We began with an 80-residue minibinder set against a DUF1036 domain-containing protein from Brevibacillus laterosporus.

The target sequence was: MSIVFGNNTSRTVFACFSLFDPNCNGWNKFGWWTFEPGRRRVIKEGDTRGLRFFFYAEDAFGNVWNGDLRTTVPQVSFYMCWQDGCPPPCREIGFRQVDTDNSPVFIFDIGSAH

The starting design was: NLERELTEKEFNFILTAAKPLAQQQGEEAYIIYDALKAAKKRTVKAAIDILEKLAKQVKNRIQKNFAKWLAAHTRMKFGQ

Modelled complex:
Amino acid sequence: MSIVFGNNTSRTVFACFSLFDPNCNGWNKFGWWTFEPGRRRVIKEGDTRGLRFFFYAEDAFGNVWNGDLRTTVPQVSFYMCWQDGCPPPCREIGFRQVDTDNSPVFIFDIGSAH
Amino acid sequence: NLERELTEKEFNFILTAAKPLAQQQGEEAYIIYDALKAAKKRTVKAAIDILEKLAKQVKNRIQKNFAKWLAAHTRMKFGQ
């Protein structure tokens, strides 16, 4: 069972994610993952039923997919626990919550009609 | 305190951090993970020294910046 994040836009998208992580005894943050147009990638393996995850995404043209959960992240690729200090340079982003369902593979695409 | 020994959990955290990016980049991406796993000393300084050395040697820009970031993160998270 897995969570799959996809870019259904015609532009390259850069994304950060937050998942519950036993390594953190809580939530992690990781990114910046690159998604070419049409690209899908697995962001979590294992049991995802009844879970939630968070994402932030942007392209080079000013389009943003965000939400209300503010946090500070590094400007380069990273993996950290939510409570960890952020070594500079860093920037603030807004995470958007997504709730999974009971599907064996949960697929979430940005750039799709709601 | 950079001469501090990392606990097994702390060292495994650093190894785990190196693994997610490696899976995106194919076999070359395991260079960081493998170097950390092979470390003979497990002090905070030893981990940082491995990562900073790799950051100078690795040509791939994403891996280079990640090694630099992980060295800085290790110093901040475990170096006190």
């Amino acid at each position: 069972m897995s969570i799959v994040f996809g870019n259904n836009t015609s532009r390259t998208v850069f994304a950060c994610f937050s998942l519950f992580d036993p390594n953190c005894n809580g939530w992690n943050k990781f990114g910046w993952w690159t998604f070419e147009p049409g690209r899908r990638r697995v962001i979590k393996e294992g049991d995802t039923r009844g879970l939630r995850f968070f994402f932030y995404a942007e392209d080079a043209f000013g389009n943003v997919w965000n939400g209300d959960l503010r946090t500070t992240v590094p400007q380069v690729s990273f993996y950290m626990c939510w409570q960890d200090g952020c070594p500079p340079p860093c920037r603030e982003i807004g995470f958007r919550q997504v709730d999974t369902d009971n599907s064996p593979v949960f697929i979430f695409d940005i750039g799709s009609a709601h | 305190n950079l001469e501090r020994e990392l606990t097994e959990k702390e060292f495994n955290f650093i190894l785990t951090a190196a693994k997610p990016l490696a899976q995106q980049q194919g076999e070359e991406a395991y260079i960081i993970y493998d170097a950390l796993k092979a470390a003979k000393k497990r002090t905070v300084k030893a981990a940082i020294d491995i990562l900073e050395k790799l950051a100078k040697q690795v040509k791939n820009r994403i891996q280079k910046n990640f090694a630099k970031w992980l060295a800085a993160h290790t110093r901040m998270k475990f170096g006190q």

None of these binders was made or tested, so every structure and outcome is a prediction.

The binder met the target with its first and fourth helices. From helix 1, Phe13, Thr16 and Ala17 gathered around the target's Tyr79, while Gln24 rested on the target's Trp33. From helix 4, Asn65, Phe66 and Trp69 covered much of the target's stretch from Pro74 to Met80. Further along that helix, Ala72, His73, Met76 and Lys77 met the target loop from Asp84 to Pro87, where Asp84 formed a hydrogen bond with His73 and a salt bridge with Lys77. We'll compare each mutant with the baseline, meaning the best design up to that point.

## Mutant 1: A17E

We started with A17E in helix 1, and in silico, affinity declined steeply from the baseline. The small alanine had sat against the target's Tyr79, and with glutamate there, the binder could not be placed reliably. Presumably a longer, charged side chain fitted poorly so close to that ring. Alanine stayed.

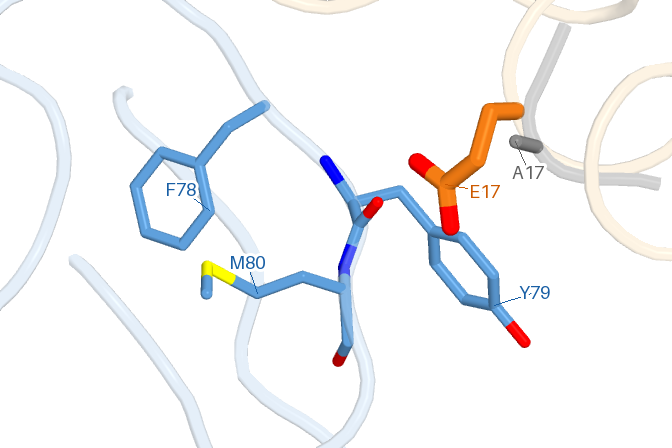
A17E is laid onto the earlier design's pose, with the old side chain gray, the new one orange, and target residues Phe78, Tyr79 and Met80 blue. In every panel, a dashed line is a polar contact in that particular model; some don't hold up in repeat predictions, and the text doesn't count them.

## Mutant 2: M76V

The M76V mutant, in helix 4, was predicted to engage the target less strongly than the baseline did. Methionine had lain along the target's Gly85, Cys86 and Pro87, whereas valine made no lasting contact. The short, branched side chain probably could not reach the loop, and methionine was retained.

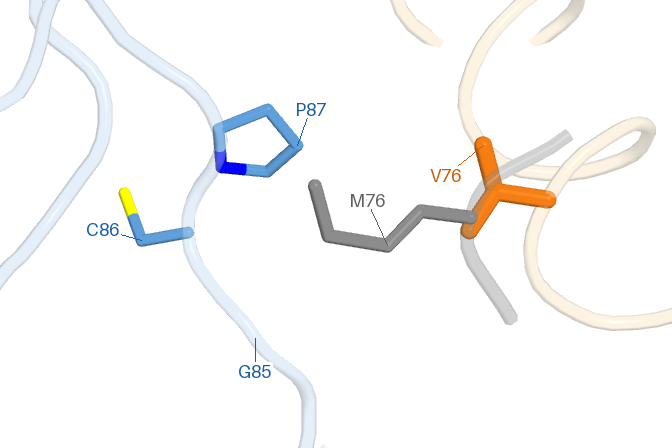
M76V is shown with target residues Gly85, Cys86 and Pro87.

## Mutant 3: Q24Y

For Q24Y, in helix 1, the affinity prediction was a large decline from the baseline. Glutamine had leaned on the target's Trp33, but the tyrosine mutant gave no trustworthy binding arrangement. A rigid ring may have been too bulky there, though we had no new contacts to check that against. The substitution was dropped.

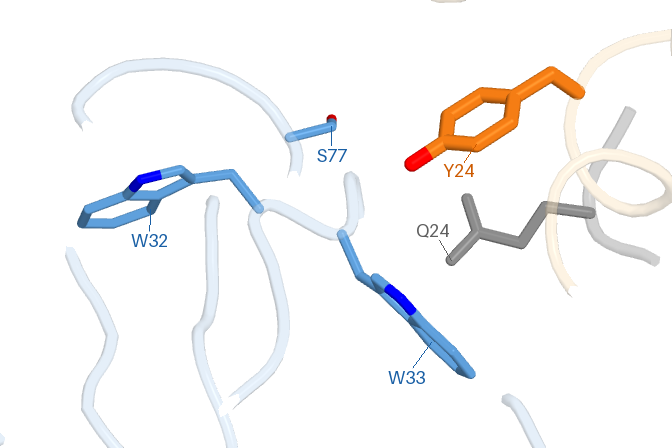
Q24Y is laid onto the earlier design's pose beside target residues Trp32, Trp33 and Ser77.

## Mutant 4: W69Y

With W69Y in helix 4, computed affinity improved over the baseline. Tryptophan had spread across the target's Pro74, Val76, Phe78, Tyr79 and Met80. Tyrosine kept Pro74 and Phe78, reached Pro87, and hydrogen-bonded to the backbone of Tyr79. The binder's His73 also gained contact with Pro87. A smaller ring with a polar anchor apparently fitted better than the broad indole, and W69Y was carried forward.

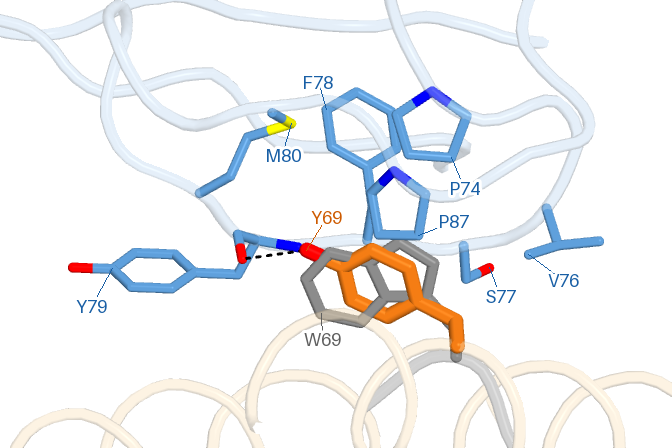
W69Y is shown among target residues Pro74, Val76, Phe78, Tyr79, Met80 and Pro87.

## Mutant 5: N65W

One helical turn away, N65W was modelled as engaging the target far less strongly than the baseline. Tryptophan touched the target's Val76 just as asparagine had, but the binder's Ala72 and His73 both lost the target's Pro87. The added bulk may have nudged helix 4 away from that loop. Asparagine stayed.

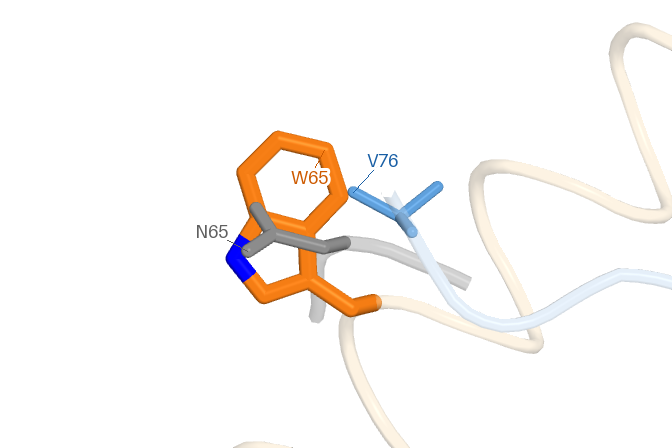
N65W is shown beside target residue Val76.

## Mutant 6: F66W

Next door, the computed verdict on F66W was a decline in affinity from the baseline. Either ring rested against the target's Ser77 and Phe78, yet binder Asn65 lost target Val76, and binder Ala72 lost target Pro87. Making room for the larger ring seemed to cost contacts elsewhere on the helix, so phenylalanine remained.

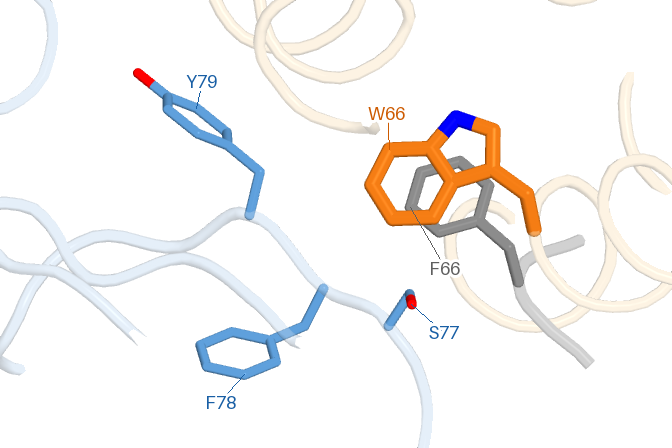
F66W is shown with target residues Ser77, Phe78 and Tyr79.

## Mutant 7: K9T

Back in helix 1, K9T left predicted affinity on par with the baseline. Lysine had only grazed the target's Asn25, and threonine found no consistent partner. There was probably little to lose at this edge of the interface, and the baseline kept its lysine.

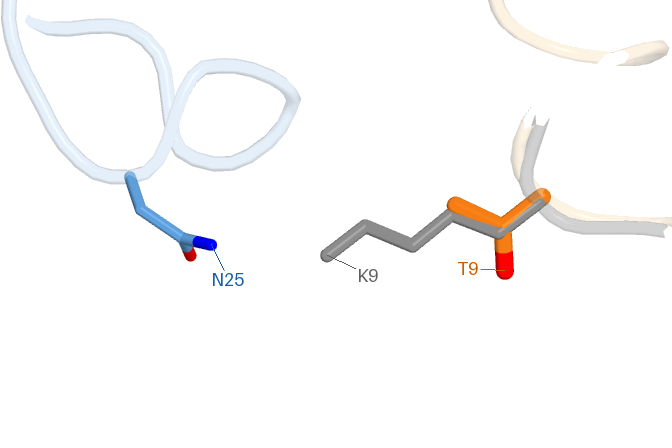
K9T is shown near target residue Asn25.

## Mutant 8: P20T

The P20T mutant, also in helix 1, was predicted to bind more strongly than the baseline. Proline had made no persistent contact, while threonine settled against the target's Phe30 and Tyr79. That gave an idle position some aromatic surface to cover. Removing a proline may also have eased the helix, and this mutant could not separate those effects. P20T joined W69Y in the baseline.

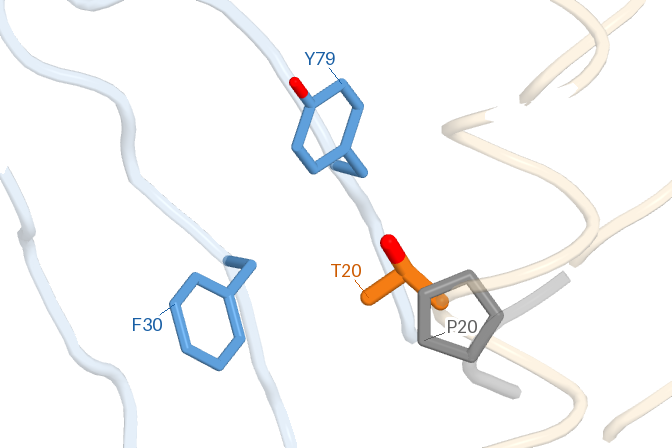
P20T is shown with target residues Phe30 and Tyr79.

## Mutant 9: Y69T

For Y69T, in helix 4, the affinity prediction was a decline from the baseline. Threonine still touched the target's Pro74, but gave up tyrosine's contacts with Phe78 and Pro87 and its hydrogen bond to the Tyr79 backbone. The binder's Ala72 and His73 lost Pro87 too. A hydroxyl on a short side chain apparently could not stand in for the ring's reach. Tyrosine stayed.

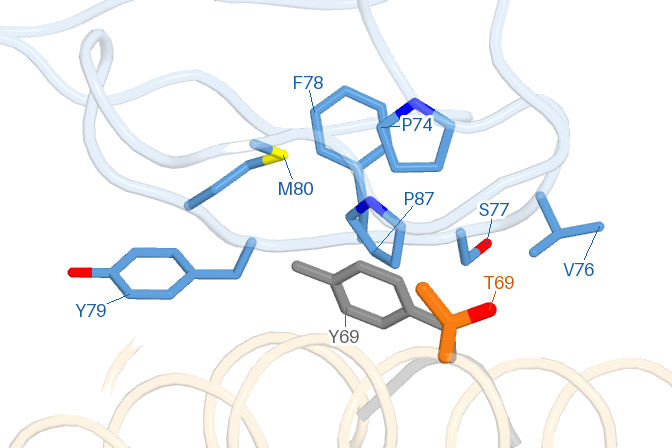
Y69T is shown among target residues Pro74, Phe78, Tyr79 and Pro87.

## Mutant 10: Q24M

With Q24M in helix 1, affinity in silico improved over the baseline. By this stage, glutamine touched the target's Trp33 and hydrogen-bonded to Ser77 and the Trp32 backbone. Methionine gave up those bonds and lay across the target's Phe30, Gly31 and Trp33. Its own backbone kept a hydrogen bond to the target's Arg41, and the backbone of binder Gln23 gained one to the same residue.

Notice the trade: on this aromatic patch, flexible nonpolar packing seemed to be worth more than side-chain hydrogen bonds, which have to compete with water. Q24M was carried forward.

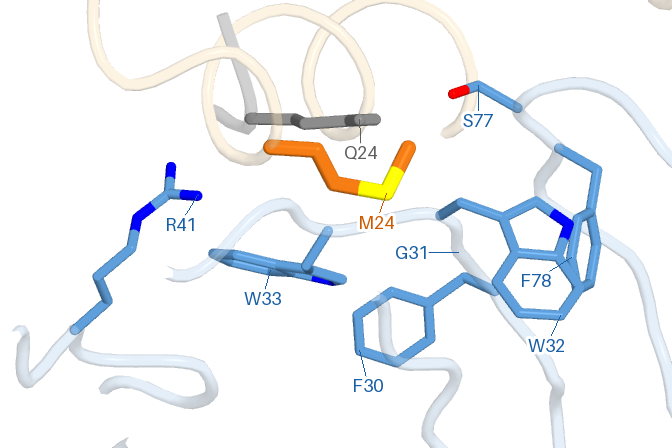
Q24M is shown with target residues Phe30, Gly31, Trp32, Trp33, Arg41 and Ser77.

## Mutant 11: Y69R

The Y69R mutant was predicted to hold the target less tightly than the baseline did. Arginine contacted the target's Val76 and Pro87 and hydrogen-bonded to the backbones of Pro87 and Pro88, leaving tyrosine's partners Pro74, Phe78 and Tyr79. The binder's Met24, Asn65 and Ala72 also lost the target's Phe30, Val76 and Pro87, respectively. The new bonds apparently did not repay the loss of the ring, and tyrosine was kept.

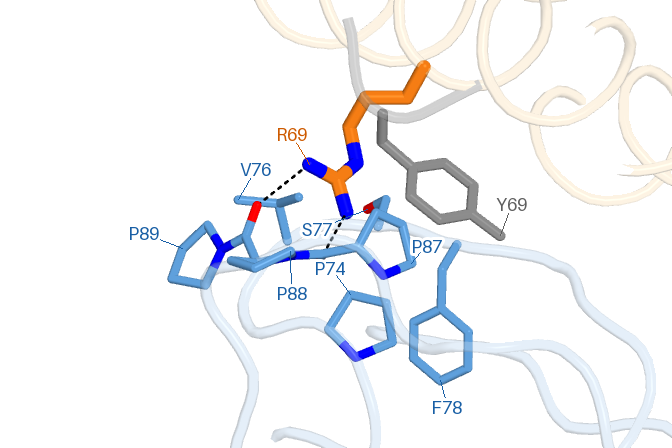
Y69R is shown among target residues Pro74, Val76, Phe78, Pro87 and Pro88.

## Mutant 12: M24V

The computed verdict on M24V was a drop in affinity from the baseline. Valine touched the target's Trp33 and Arg41 but missed Phe30 and Gly31, which methionine had covered. The backbone hydrogen bonds from binder positions 23 and 24 to Arg41 also disappeared. This suggested that the site needed length as well as nonpolar character. Methionine remained.

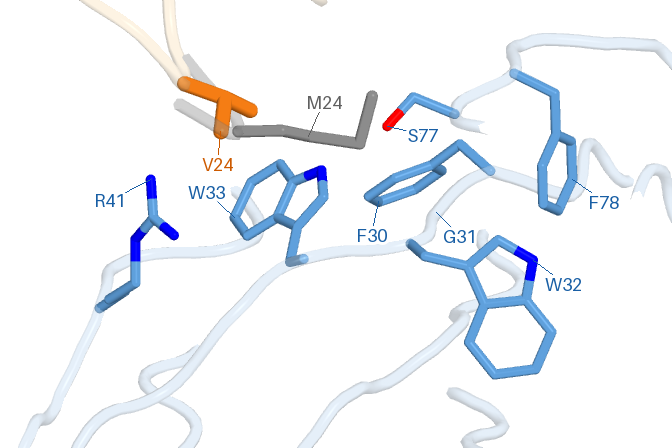
M24V is shown with target residues Phe30, Gly31, Trp33 and Arg41.

## Mutant 13: Q23L

At the neighbouring position, Q23L gave a modelled affinity level with the baseline. Glutamine's backbone hydrogen bond to the target's Arg41 gave way to glancing contacts with Trp33 and Arg41, and binder Met24 lost target Phe30. The contacts did not explain why those losses cost so little. The substitution was not adopted.

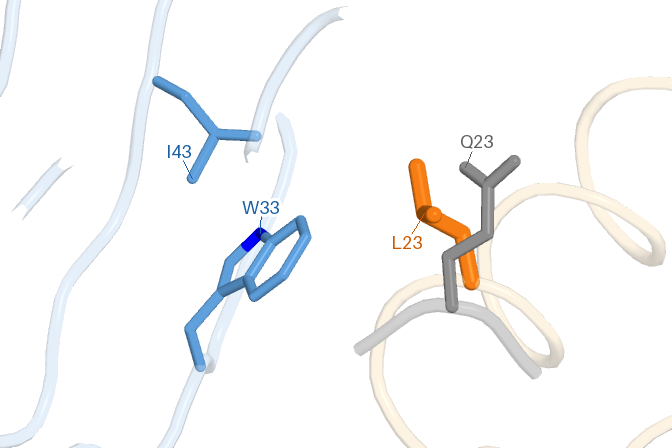
Q23L is shown near target residues Trp33 and Ile43.

## Mutant 14: Q23E

The Q23E mutant was predicted to engage the target about as strongly as the baseline. Like glutamine, glutamate bonded to the target's Arg41 through its backbone, and no salt bridge appeared. Taken with the leucine result, this suggested that the side chain mattered little here. Glutamine stayed.

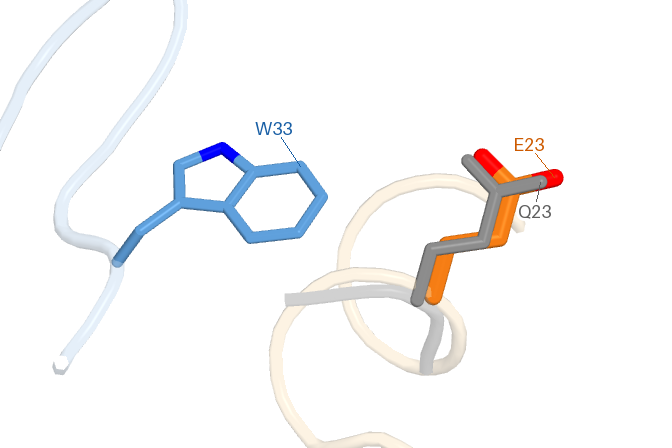
Q23E is shown near target residue Trp33.

## Mutant 15: F13Y

For F13Y, in helix 1, the affinity prediction showed no real departure from the baseline. Tyrosine preserved phenylalanine's contacts with the target's Tyr79 and Cys81 and added a hydrogen bond to Asp84. Meanwhile, the binder's His73 lost its own bond to Asp84 and its contact with target Pro87. Gain and loss may have cancelled, and phenylalanine was retained.

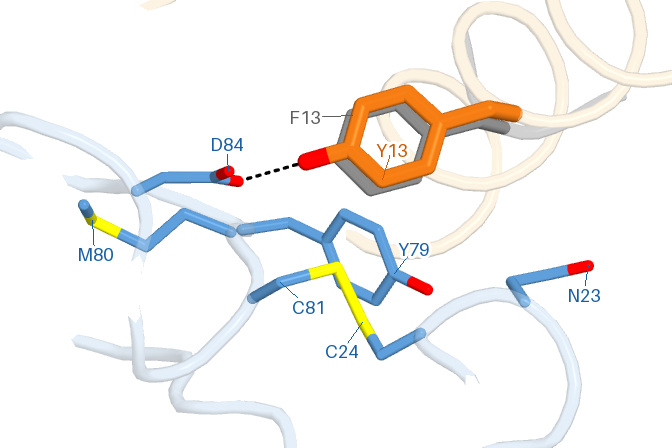
F13Y is shown with target residues Tyr79, Cys81 and Asp84.

## Mutant 16: F66L

With F66L in helix 4, computed affinity fell below the baseline. Phenylalanine had covered the target's Ser77 and Phe78, while leucine only brushed Ser77. The binder's Leu21 picked up both residues and its Gln25 hydrogen-bonded to Ser77, but its Asn65 and His73 lost the target's Val76 and Pro87, respectively. Help from helix 1 apparently could not replace the ring, so phenylalanine stayed.

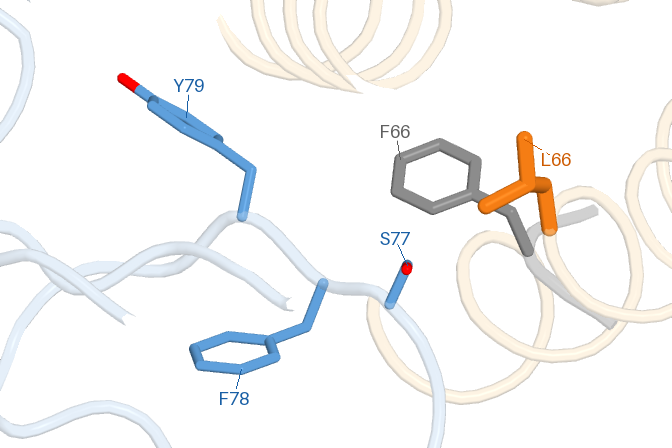
F66L is shown with target residues Ser77, Phe78 and Tyr79.

## Where we ended up

The best design carried W69Y, P20T and Q24M. It was predicted to bind far better than the starting design, and its interface was modelled with confidence.

Its sequence was: NLERELTEKEFNFILTAAKTLAQMQGEEAYIIYDALKAAKKRTVKAAIDILEKLAKQVKNRIQKNFAKYLAAHTRMKFGQ

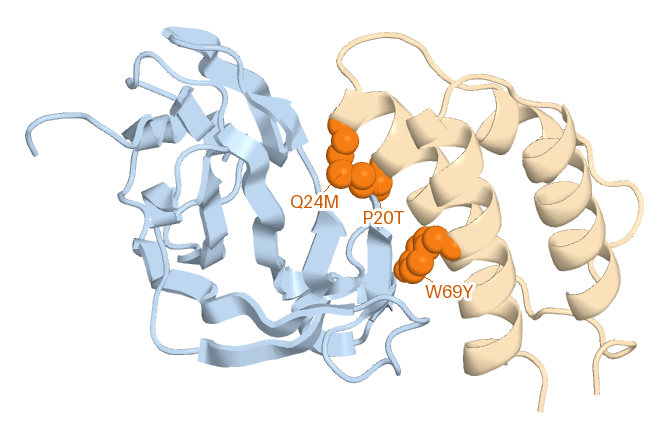
The whole final complex is shown with the target pale blue, the binder pale orange, and the side chains that differ from the start as orange spheres.

So what did this target want from a binder? Along helix 1, the predictions favored close packing against the target's aromatic residues. The binder's Phe13, Thr16, Ala17 and Thr20 surrounded the target's Tyr79, with small alanine preferred to glutamate at 17 and threonine to proline at 20. At binder position 24, they favored long, flexible, nonpolar methionine across the target's Phe30, Gly31 and Trp33. Binder positions 9 and 23 tolerated the substitutions tried, and 13 accepted either phenylalanine or tyrosine.

Along helix 4, the predictions favored rings of a particular size: phenylalanine at 66, and tyrosine at 69, where it could both pack and hydrogen-bond to the target's backbone. The binder's Met76 supplied the length to reach the target loop around Cys86, while His73 and Lys77, which were never varied, supplied polar and positive partners for the target's Asp84.

The predictions argued against extra bulk, whether tryptophan at binder positions 65, 66 and 69 or tyrosine at 24. They also argued against shortening the side chains at 24 and 76, and against giving up the rings at 66 and 69, even when new hydrogen bonds came in exchange.